Designing an antibody Fv against a Jeotgalibacillus DUF4279 protein

A loop glutamate, two places along from a phenylalanine, is the most distinctive residue of this site, putting a negative charge close to an aromatic ring. The target is a DUF4279 domain-containing protein from Jeotgalibacillus, possibly just one domain of it, and the binder is an antibody Fv. All structures and outcomes here are predictions from a structural model, plausible but untested by experiment.

Target sequence: MVYFKLEAEDFSLEEITARLGISPTLTYKKGDLIHHMEGSSPSFQRSTRWHYGTEEESFDVKVQLDKVLSMLHGKEEVIKTVKTELNAACKIVIVIYMEEGITPGLYLDLPQINFIHSIQAEVDVDLYAHPYADME

Starting design: VH: EVQLQQSGPELVKPGASVKISCKTSGYGFGYLNYYWVKQSLGKSLEWIGGNEGKSGKITYKQFFKGKATLTVDKSSSTAYMELRSLTSEDSAVYYCARSSLWDEYAAGFWGQGTSVTVSS VL: DIVMTQSQKFMSTSVGDRVSVTCKSSQNVYKFLAWYQQKPGQSPKALIYSTSMRMSGVPDHFTGSGSGTDFTLTISNVQSADLAEYFCQQYQSYPYTFGGGTKLEIK

The two are predicted to dock like this:
């Protein structure tokens, strides 16, 4: 899974959606209840977050990253302006589920790196290693 | 595109058991939640239970405790629901559903359904 | 159990109209509410999650709104392909529960 994340203490999700011209795939508003399973103490979002990502749940990270960056093309200046105005963190998040010792590989080409730099975003890779518990 | 492939229709006698399978693409299987839903003819949807991938927790609606058994096989990326002691009231379409990567708890993707018909 | 109520069982409309499907919960579900579309002879399809977030590939003439106990699915510029039954569902706490459904007819 690949997504772009804009995070700051608080901001108008509607205003940012309008300025970017992109419908987000997931949002969190500061003060919203964090979803809890029964028996957990309630906690609340400490920041506002705006996400745009792919629906593709494939092993191909490069194709997913290309789709996300393609949506952001032409938005470089507005993203940088919003980042500065909000004192926001901008990240490209790559989530990898490792199953049965098989990995998708992670490869960033120069055009991808240059674009990510042009929007002043960091790359954050979340690796989930599934233990071989079912083999016990 | 995410697809959930369910096993085919079942025509069974009262008192029998059936085991319905729900196979997904396999990517992320152990980290996602799987839900089972009953729909009787012309009626609303009824949540049967769920299997949480991350925690391993299995939860049933009270009515379905003892009727349904939910299991998962991570090696085949397949979720199962077994229905026991079938009666005509168990005749329905049964759906599996999976959470999405965007919302861990919502049923974002649905199988095609499995028709179970219990007749004498 | 949280009871989900869709007071309108049937709604009739015309292509190009705007229609609102309502859903009420018996207790606060915050924004943990989803909308599903079920066309005749098909499985349910997720439209909206987290009250207002559209699933990928869902047309933008579907919008979700509300909070707490009162929720609305709005279908603007209704299309003939929108002939379906619409269900709300809370997923705040187990057991998850569905509304009774609203059948939309297109004239």

Numbering runs sequentially along each chain and follows no antibody scheme. Binder residues are marked heavy or light, and all others belong to the target. Each candidate is made from the best design so far and compared with it.

1. Heavy G30K puts a long, positive side chain on a CDR-H1 glycine that only grazes target Glu99 and His130. Predicted binding is about the same, so the starting design stays. The lysine rests against His130, while the backbone of heavy Phe29 loses its hydrogen bond to Glu99. The gain and loss may cancel.

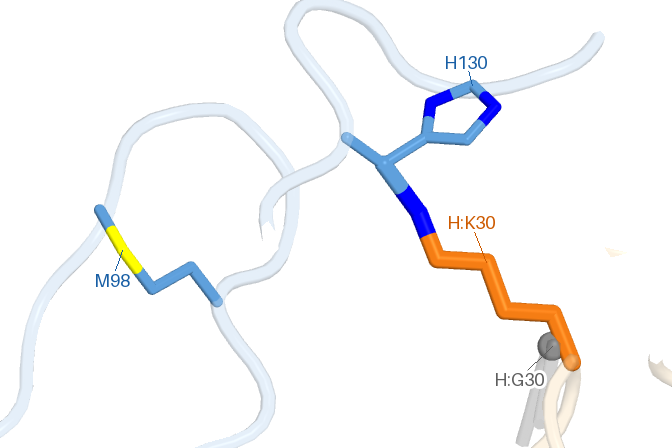
Heavy G30K near target Met98 and His130, with the old side chain in gray, the new one in orange and target residues in blue. Throughout, dashed lines are the polar contacts of just the one model drawn; a bond that most other predictions lack is treated as absent in the text.

2. This candidate combines heavy Y31F, heavy L101I and light K31I. Heavy Tyr31 lies against target Tyr97, Glu99, Tyr128 and His130 and hydrogen-bonds to the Tyr128 backbone. Heavy Leu101 touches Met1, Glu57 and Tyr97, and light Lys31 forms a salt bridge with Asp32. The set is expected to reduce affinity and is dropped. The phenylalanine packs broadly but lacks the hydrogen bond, heavy Ile101 no longer reaches Tyr97, and the salt bridge is gone. Any of these losses could contribute.

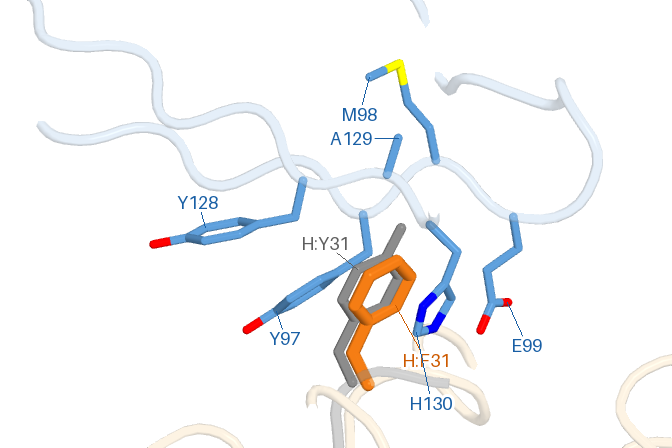
Heavy Y31F with target Tyr97, Met98, Glu99, Tyr128, Ala129 and His130.

3. Heavy L101H, light K31R and light M53S change the same leucine and lysine, plus a CDR-L2 methionine lying on target Pro24, Thr25 and Leu26. Together they are predicted to impair binding severely, and none is kept. The model cannot place this candidate reliably, so its contacts are unknown. Replacing two hydrophobic contact residues with more polar ones is a plausible cause.

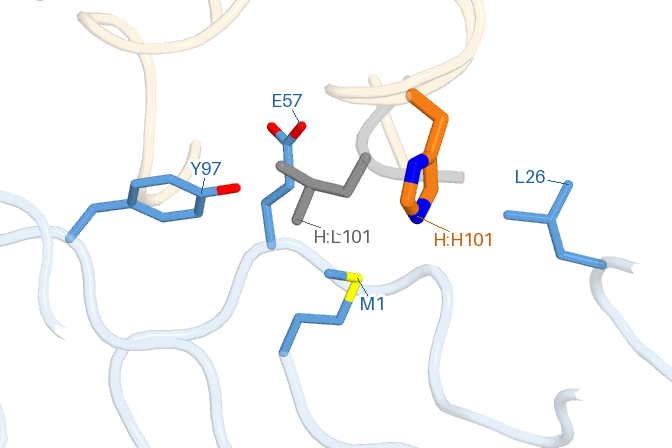
Heavy L101H with target Met1, Leu26, Glu57 and Tyr97.

4. Light Y49F removes the hydroxyl from a framework tyrosine that hydrogen-bonds to the backbone of target Thr25. The modelled interface improves, making this the best design so far. The phenylalanine settles on Leu26, heavy Trp102 gains contact with Leu26 and His51, and light Tyr91 now packs against His35. The surface around Leu26 probably suits a nonpolar ring better than a hydroxyl that must shed water to make its bond.

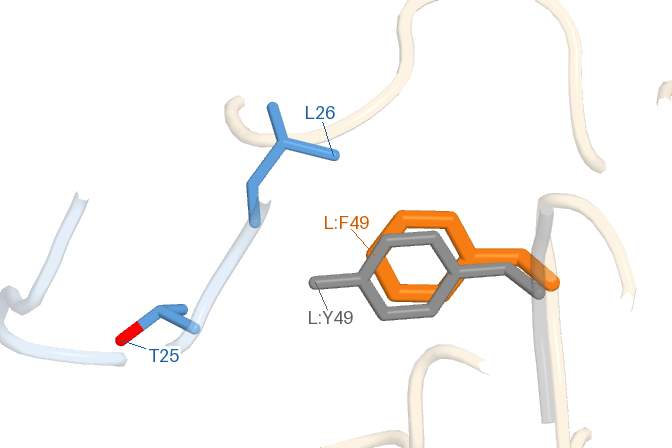
Light Y49F beside target Thr25 and Leu26.

5. Heavy E104Q neutralizes a CDR-H3 glutamate with no lasting target contact. Expected affinity is essentially unchanged, and the mutation is not adopted. The glutamine finds no partner either, which may explain why the charge matters little here. Heavy Tyr31 loses its hydrogen bond to the target Tyr128 backbone at no evident cost.

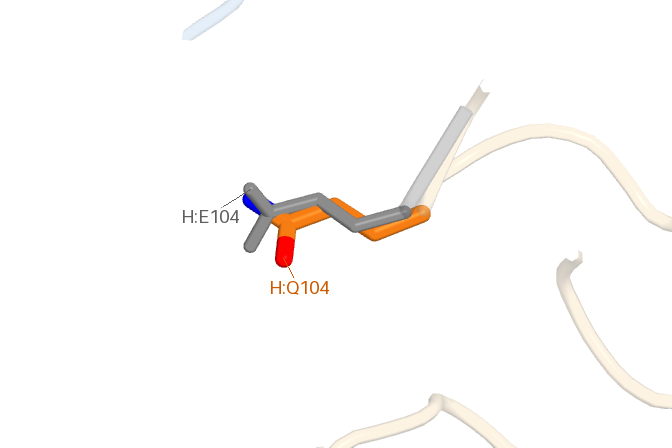
Heavy E104Q, with no target residue near enough to draw.

6. Heavy G28R and F29H come with light S56K. The glycine backbone hydrogen-bonds to target Glu99, the phenylalanine brushes that residue, and the serine touches and hydrogen-bonds to Glu55. The combination is predicted to diminish binding and is discarded. Heavy Arg28 does form salt bridges with Glu99 and Glu100, and heavy His29 meets Tyr97. However, light Lys56 touches Glu55 without a hydrogen bond, and heavy Tyr31 loses its bonds to the backbone of Met98, Tyr128 and His130. The new charge pairs apparently fail to repay those losses.

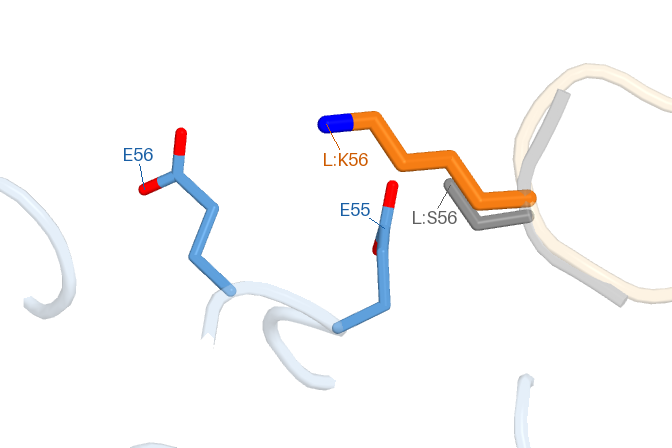
Light S56K beside target Glu55 and Glu56.

7. Heavy Y27D replaces a CDR-H1 tyrosine that lies against target Glu57, Phe59 and Tyr97 and hydrogen-bonds to the Tyr97 backbone. The modelled interface deteriorates, so the tyrosine stays. Aspartate bonds to the backbone of Ser58 and Phe59 but loses Tyr97 altogether. A small acid is probably a poor substitute for a ring among aromatic neighbors, especially beside the negative Glu57.

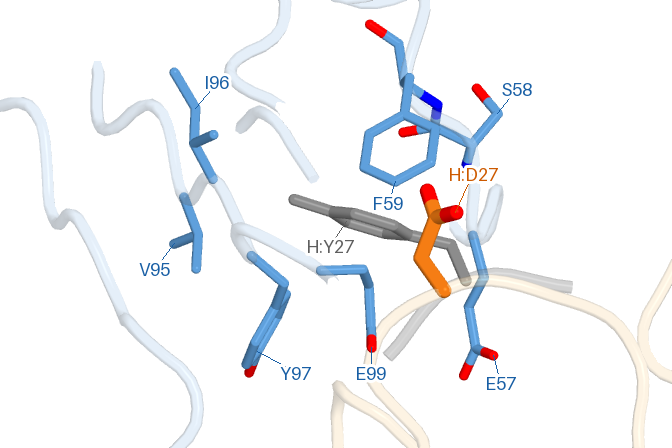
Heavy Y27D among target residues including Glu57, Ser58, Phe59 and Tyr97.

8. Heavy R98I puts a hydrophobic residue at the base of CDR-H3, where arginine forms a salt bridge with target Glu57. This is expected to reduce affinity sharply and is rejected. No dependable bound arrangement emerges. Since the mutation is made alone, it points to the arginine, most likely for its pairing with Glu57, though it may also support the loop's shape.

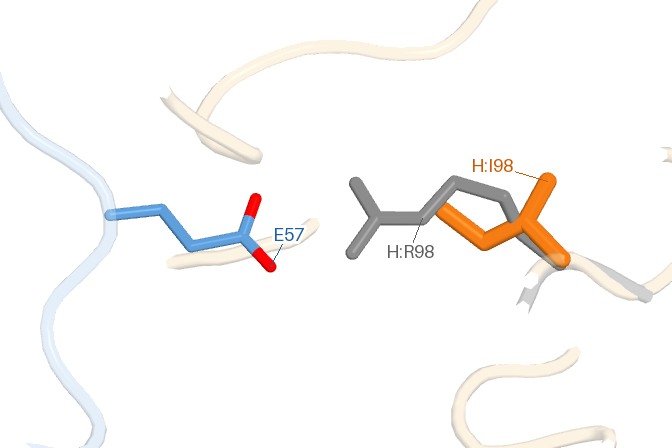
Heavy R98I laid onto the earlier design's pose, beside target Glu57.

9. Heavy L101F and W102F are joined by light Q92E. The leucine touches target Met1, Glu57 and Tyr97. The tryptophan spans Met1, Tyr3, Thr25, Leu26, His51, Gly53 and Thr54, bonding to the Thr54 backbone, while the glutamine skims Leu33, His35 and His36. Predicted binding holds level, and the candidate is set aside. Heavy Phe101 keeps the leucine's partners, heavy Phe102 covers a smaller patch without the hydrogen bond, and light Glu92 only grazes His35. Other large hydrophobic residues seem tolerated at this tip of CDR-H3, although opposing effects could be hidden.

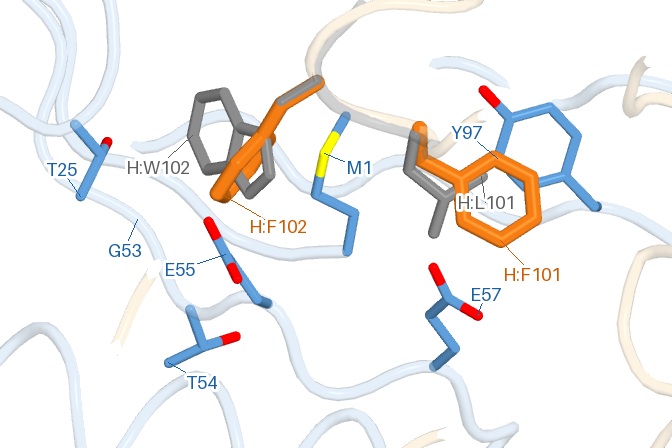
Heavy W102F and L101F with target Met1, Thr25, Gly53, Thr54, Glu55, Glu57 and Tyr97.

10. Heavy K57R, heavy R98S and light F49I alter, respectively, a faint contact with target Met37, the salt bridge to Glu57 and the packing against Leu26. The modelled interface deteriorates badly, and all three are dropped. There is no trustworthy structure to inspect. Losing heavy Arg98 is the leading suspect, given candidate 8, but the other mutations may add to the damage.

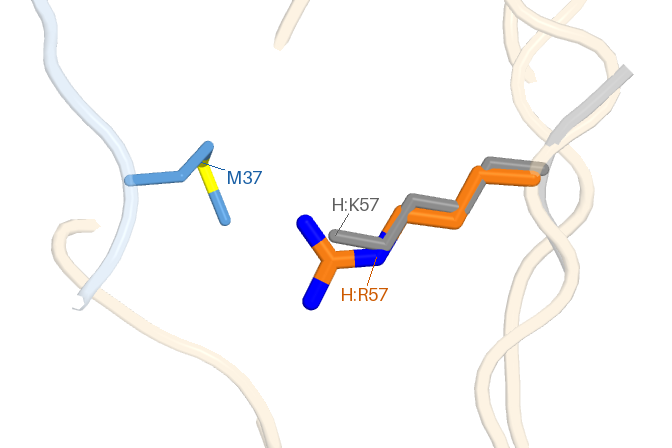
Heavy K57R near target Met37.

11. Light Y91T shrinks a CDR-L3 tyrosine that packs against target His35 and hydrogen-bonds to it through its own backbone. Little changes in expected affinity, and the tyrosine is retained. Threonine loses the packing but keeps the bond, and the backbone of light Gln92 adds another to His35. Recognition here seems to rely more on the main chain than on the ring.

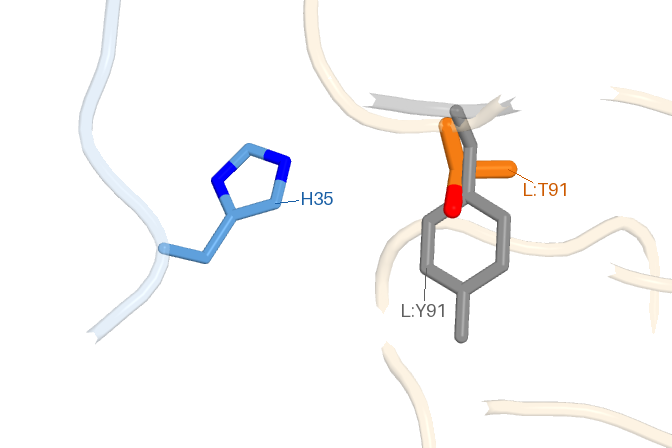
Light Y91T beside target His35.

12. Heavy F109L changes a CDR-H3 phenylalanine that scarcely reaches target Glu57. The modelled interface is neither better nor worse, so the best design so far stands. Leucine makes no persistent target contact, and there is probably little to lose at this position.

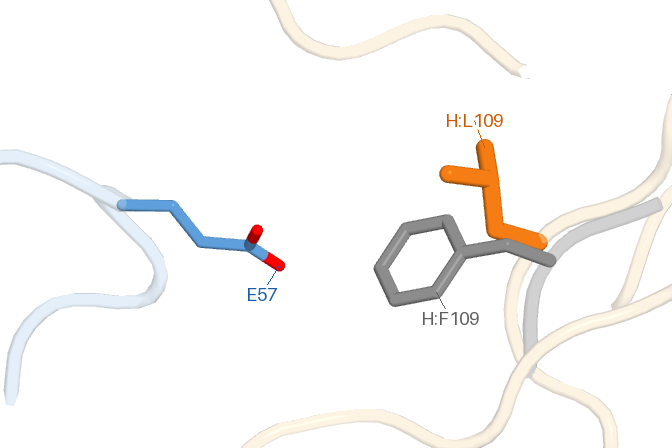
Heavy F109L near target Glu57.

13. Heavy Y31F now appears alone. In the best design so far, this tyrosine lies against target Tyr97, Tyr128 and His130 and bonds to the backbone of Met98, Tyr128 and His130. Binding is predicted to stay much the same, and the mutation is not kept. Phenylalanine gives up the bonds but extends its packing to Met98, Glu99 and Ala129, perhaps an even trade. This suggests that candidate 2 suffers from its other mutations, although the background differs slightly.

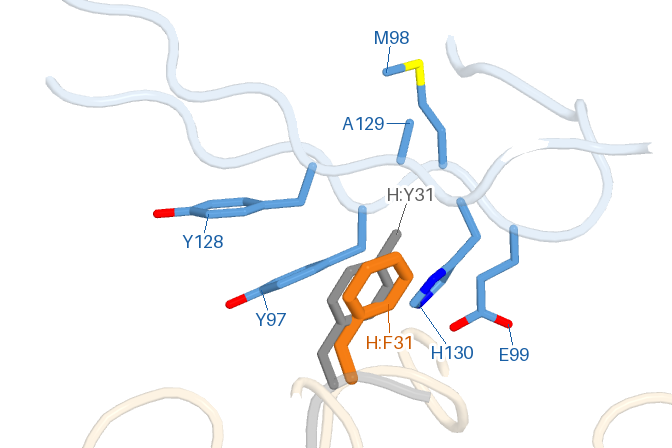
Heavy Y31F among target Tyr97, Met98, Glu99, Tyr128, Ala129 and His130.

14. Light Q92S shortens the glutamine that skims target Leu33, His35 and His36. No real shift in affinity is expected, and the glutamine remains. Serine keeps only a faint touch on His35, consistent with neither polar side chain contributing much.

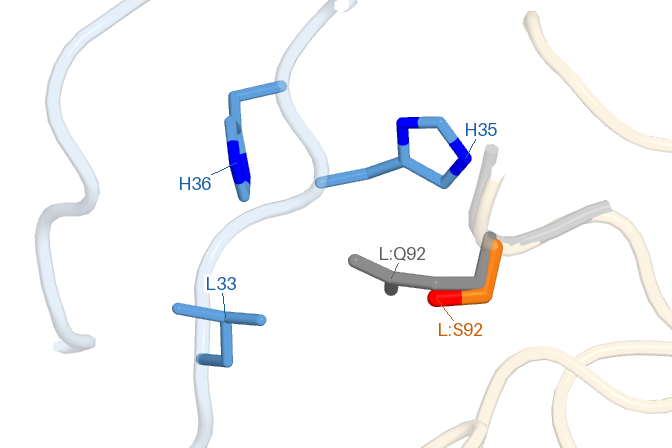
Light Q92S with target Leu33, His35 and His36.

15. Heavy Y105R replaces a CDR-H3 ring resting on target His35. It is predicted to impair binding and is left behind. Arginine both touches and hydrogen-bonds to His35, and the light Gln92 backbone bonds there too, but light Tyr91 loses its packing on that histidine. The contacts do not clearly explain the result, though His35 may prefer aromatic neighbors to a flexible positive charge.

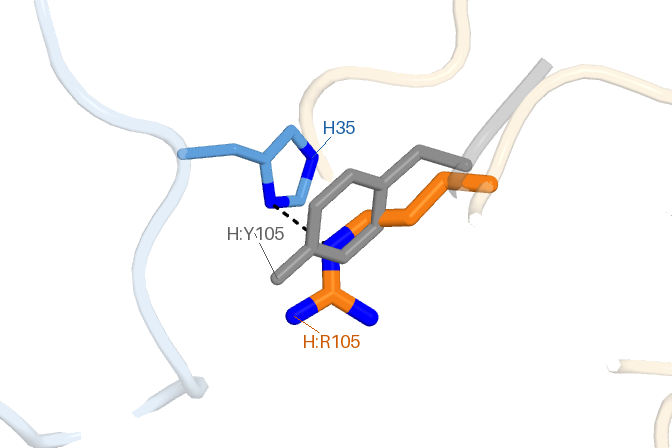
Heavy Y105R beside target His35.

16. Heavy Y34F and E104Q accompany light Q92L. Neither heavy residue has a stable target contact, and the light glutamine only skims Leu33, His35 and His36. The trio is expected to enhance affinity and is carried forward. The new contacts are too sparse to say why: heavy Phe34 has none, heavy Gln104 grazes Ala133 and Asp134, and light Leu92 grazes Leu33 and His35. Heavy E104Q alone is neutral in candidate 5, so the gain presumably involves the other mutations or the combination.

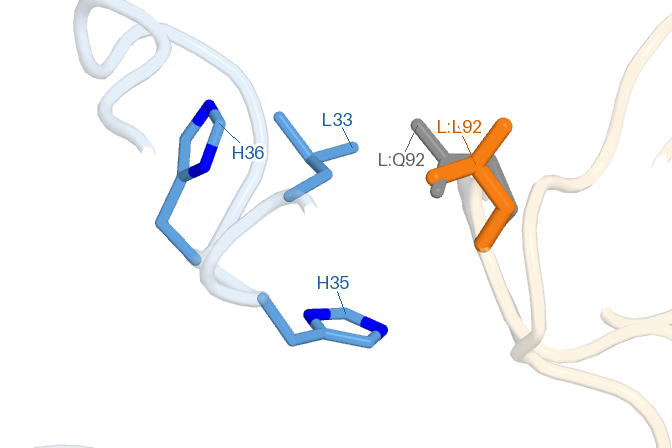
Light Q92L with target Leu33, His35 and His36.

17. Heavy G28M, G30K and A107M come with light S93R. Of the old residues, only heavy Gly28 consistently meets the target, through a backbone hydrogen bond to Glu99. The set is predicted to boost binding and is kept. Heavy Met28 packs against Tyr97 and Pro131, and heavy Lys30 lies on Tyr97 and hydrogen-bonds to it. Light Arg93 brushes Met37, while heavy Met107 has no regular partner. Target Tyr132 gains hydrogen bonds from heavy Ser99 and the backbones of heavy Tyr31 and Asn33, although heavy Leu101 leaves Tyr97 and heavy Trp102 leaves Met1. This rearrangement around Tyr132 may explain the gain, but no single mutation can be credited.

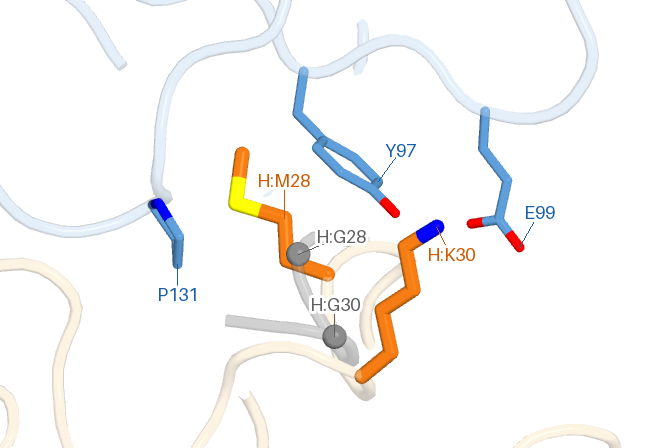
Heavy G28M and G30K with target Tyr97, Glu99 and Pro131.

Candidate 17 is the best overall, with predicted binding far better than that of the starting design. It carries heavy G28M, G30K, Y34F, E104Q and A107M, and light Y49F, Q92L and S93R.

Final design: VH: EVQLQQSGPELVKPGASVKISCKTSGYMFKYLNFYWVKQSLGKSLEWIGGNEGKSGKITYKQFFKGKATLTVDKSSSTAYMELRSLTSEDSAVYYCARSSLWDQYAMGFWGQGTSVTVSS VL: DIVMTQSQKFMSTSVGDRVSVTCKSSQNVYKFLAWYQQKPGQSPKALIFSTSMRMSGVPDHFTGSGSGTDFTLTISNVQSADLAEYFCQQYLRYPYTFGGGTKLEIK

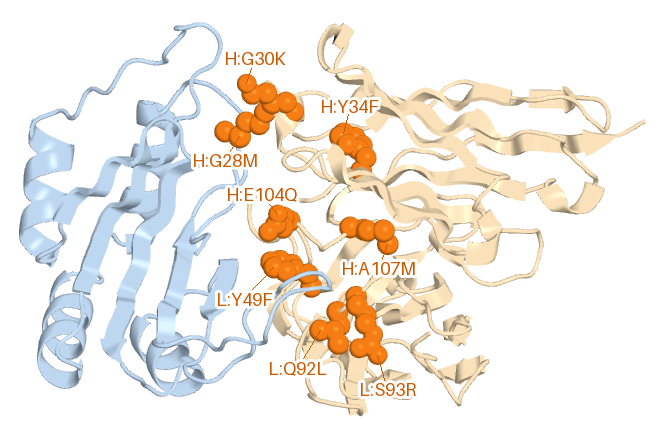
The whole final complex, with the target in pale blue, the binder in pale orange and side chains that differ from the start as orange spheres.

For this target, the predictions favor an arginine at heavy 98 to pair with Glu57, and an aromatic residue at heavy 27 against Phe59 and Tyr97. They favor large hydrophobic side chains at heavy 101 and 102 over the strand surface around Met1 and Thr25, and phenylalanine over tyrosine at light 49, facing Leu26. At target His35, they prefer tyrosine to arginine at heavy 105, with the CDR-L3 backbone supplying hydrogen bonds. With less direct support, they also favor keeping light Lys31 paired with Asp32 and fitting CDR-H1 against Tyr97, Pro131 and Tyr132, as in the design with heavy Met28 and Lys30.

The predictions argue most strongly against removing heavy Arg98. They also disfavor trading the rings at heavy 27 or 105 for the charged residues tested, and probably making heavy 101 and light 53 polar together. An added salt bridge or hydrogen bond is not enough to expect tighter binding, since several candidates gain one, disturb existing contacts and fare worse in the model.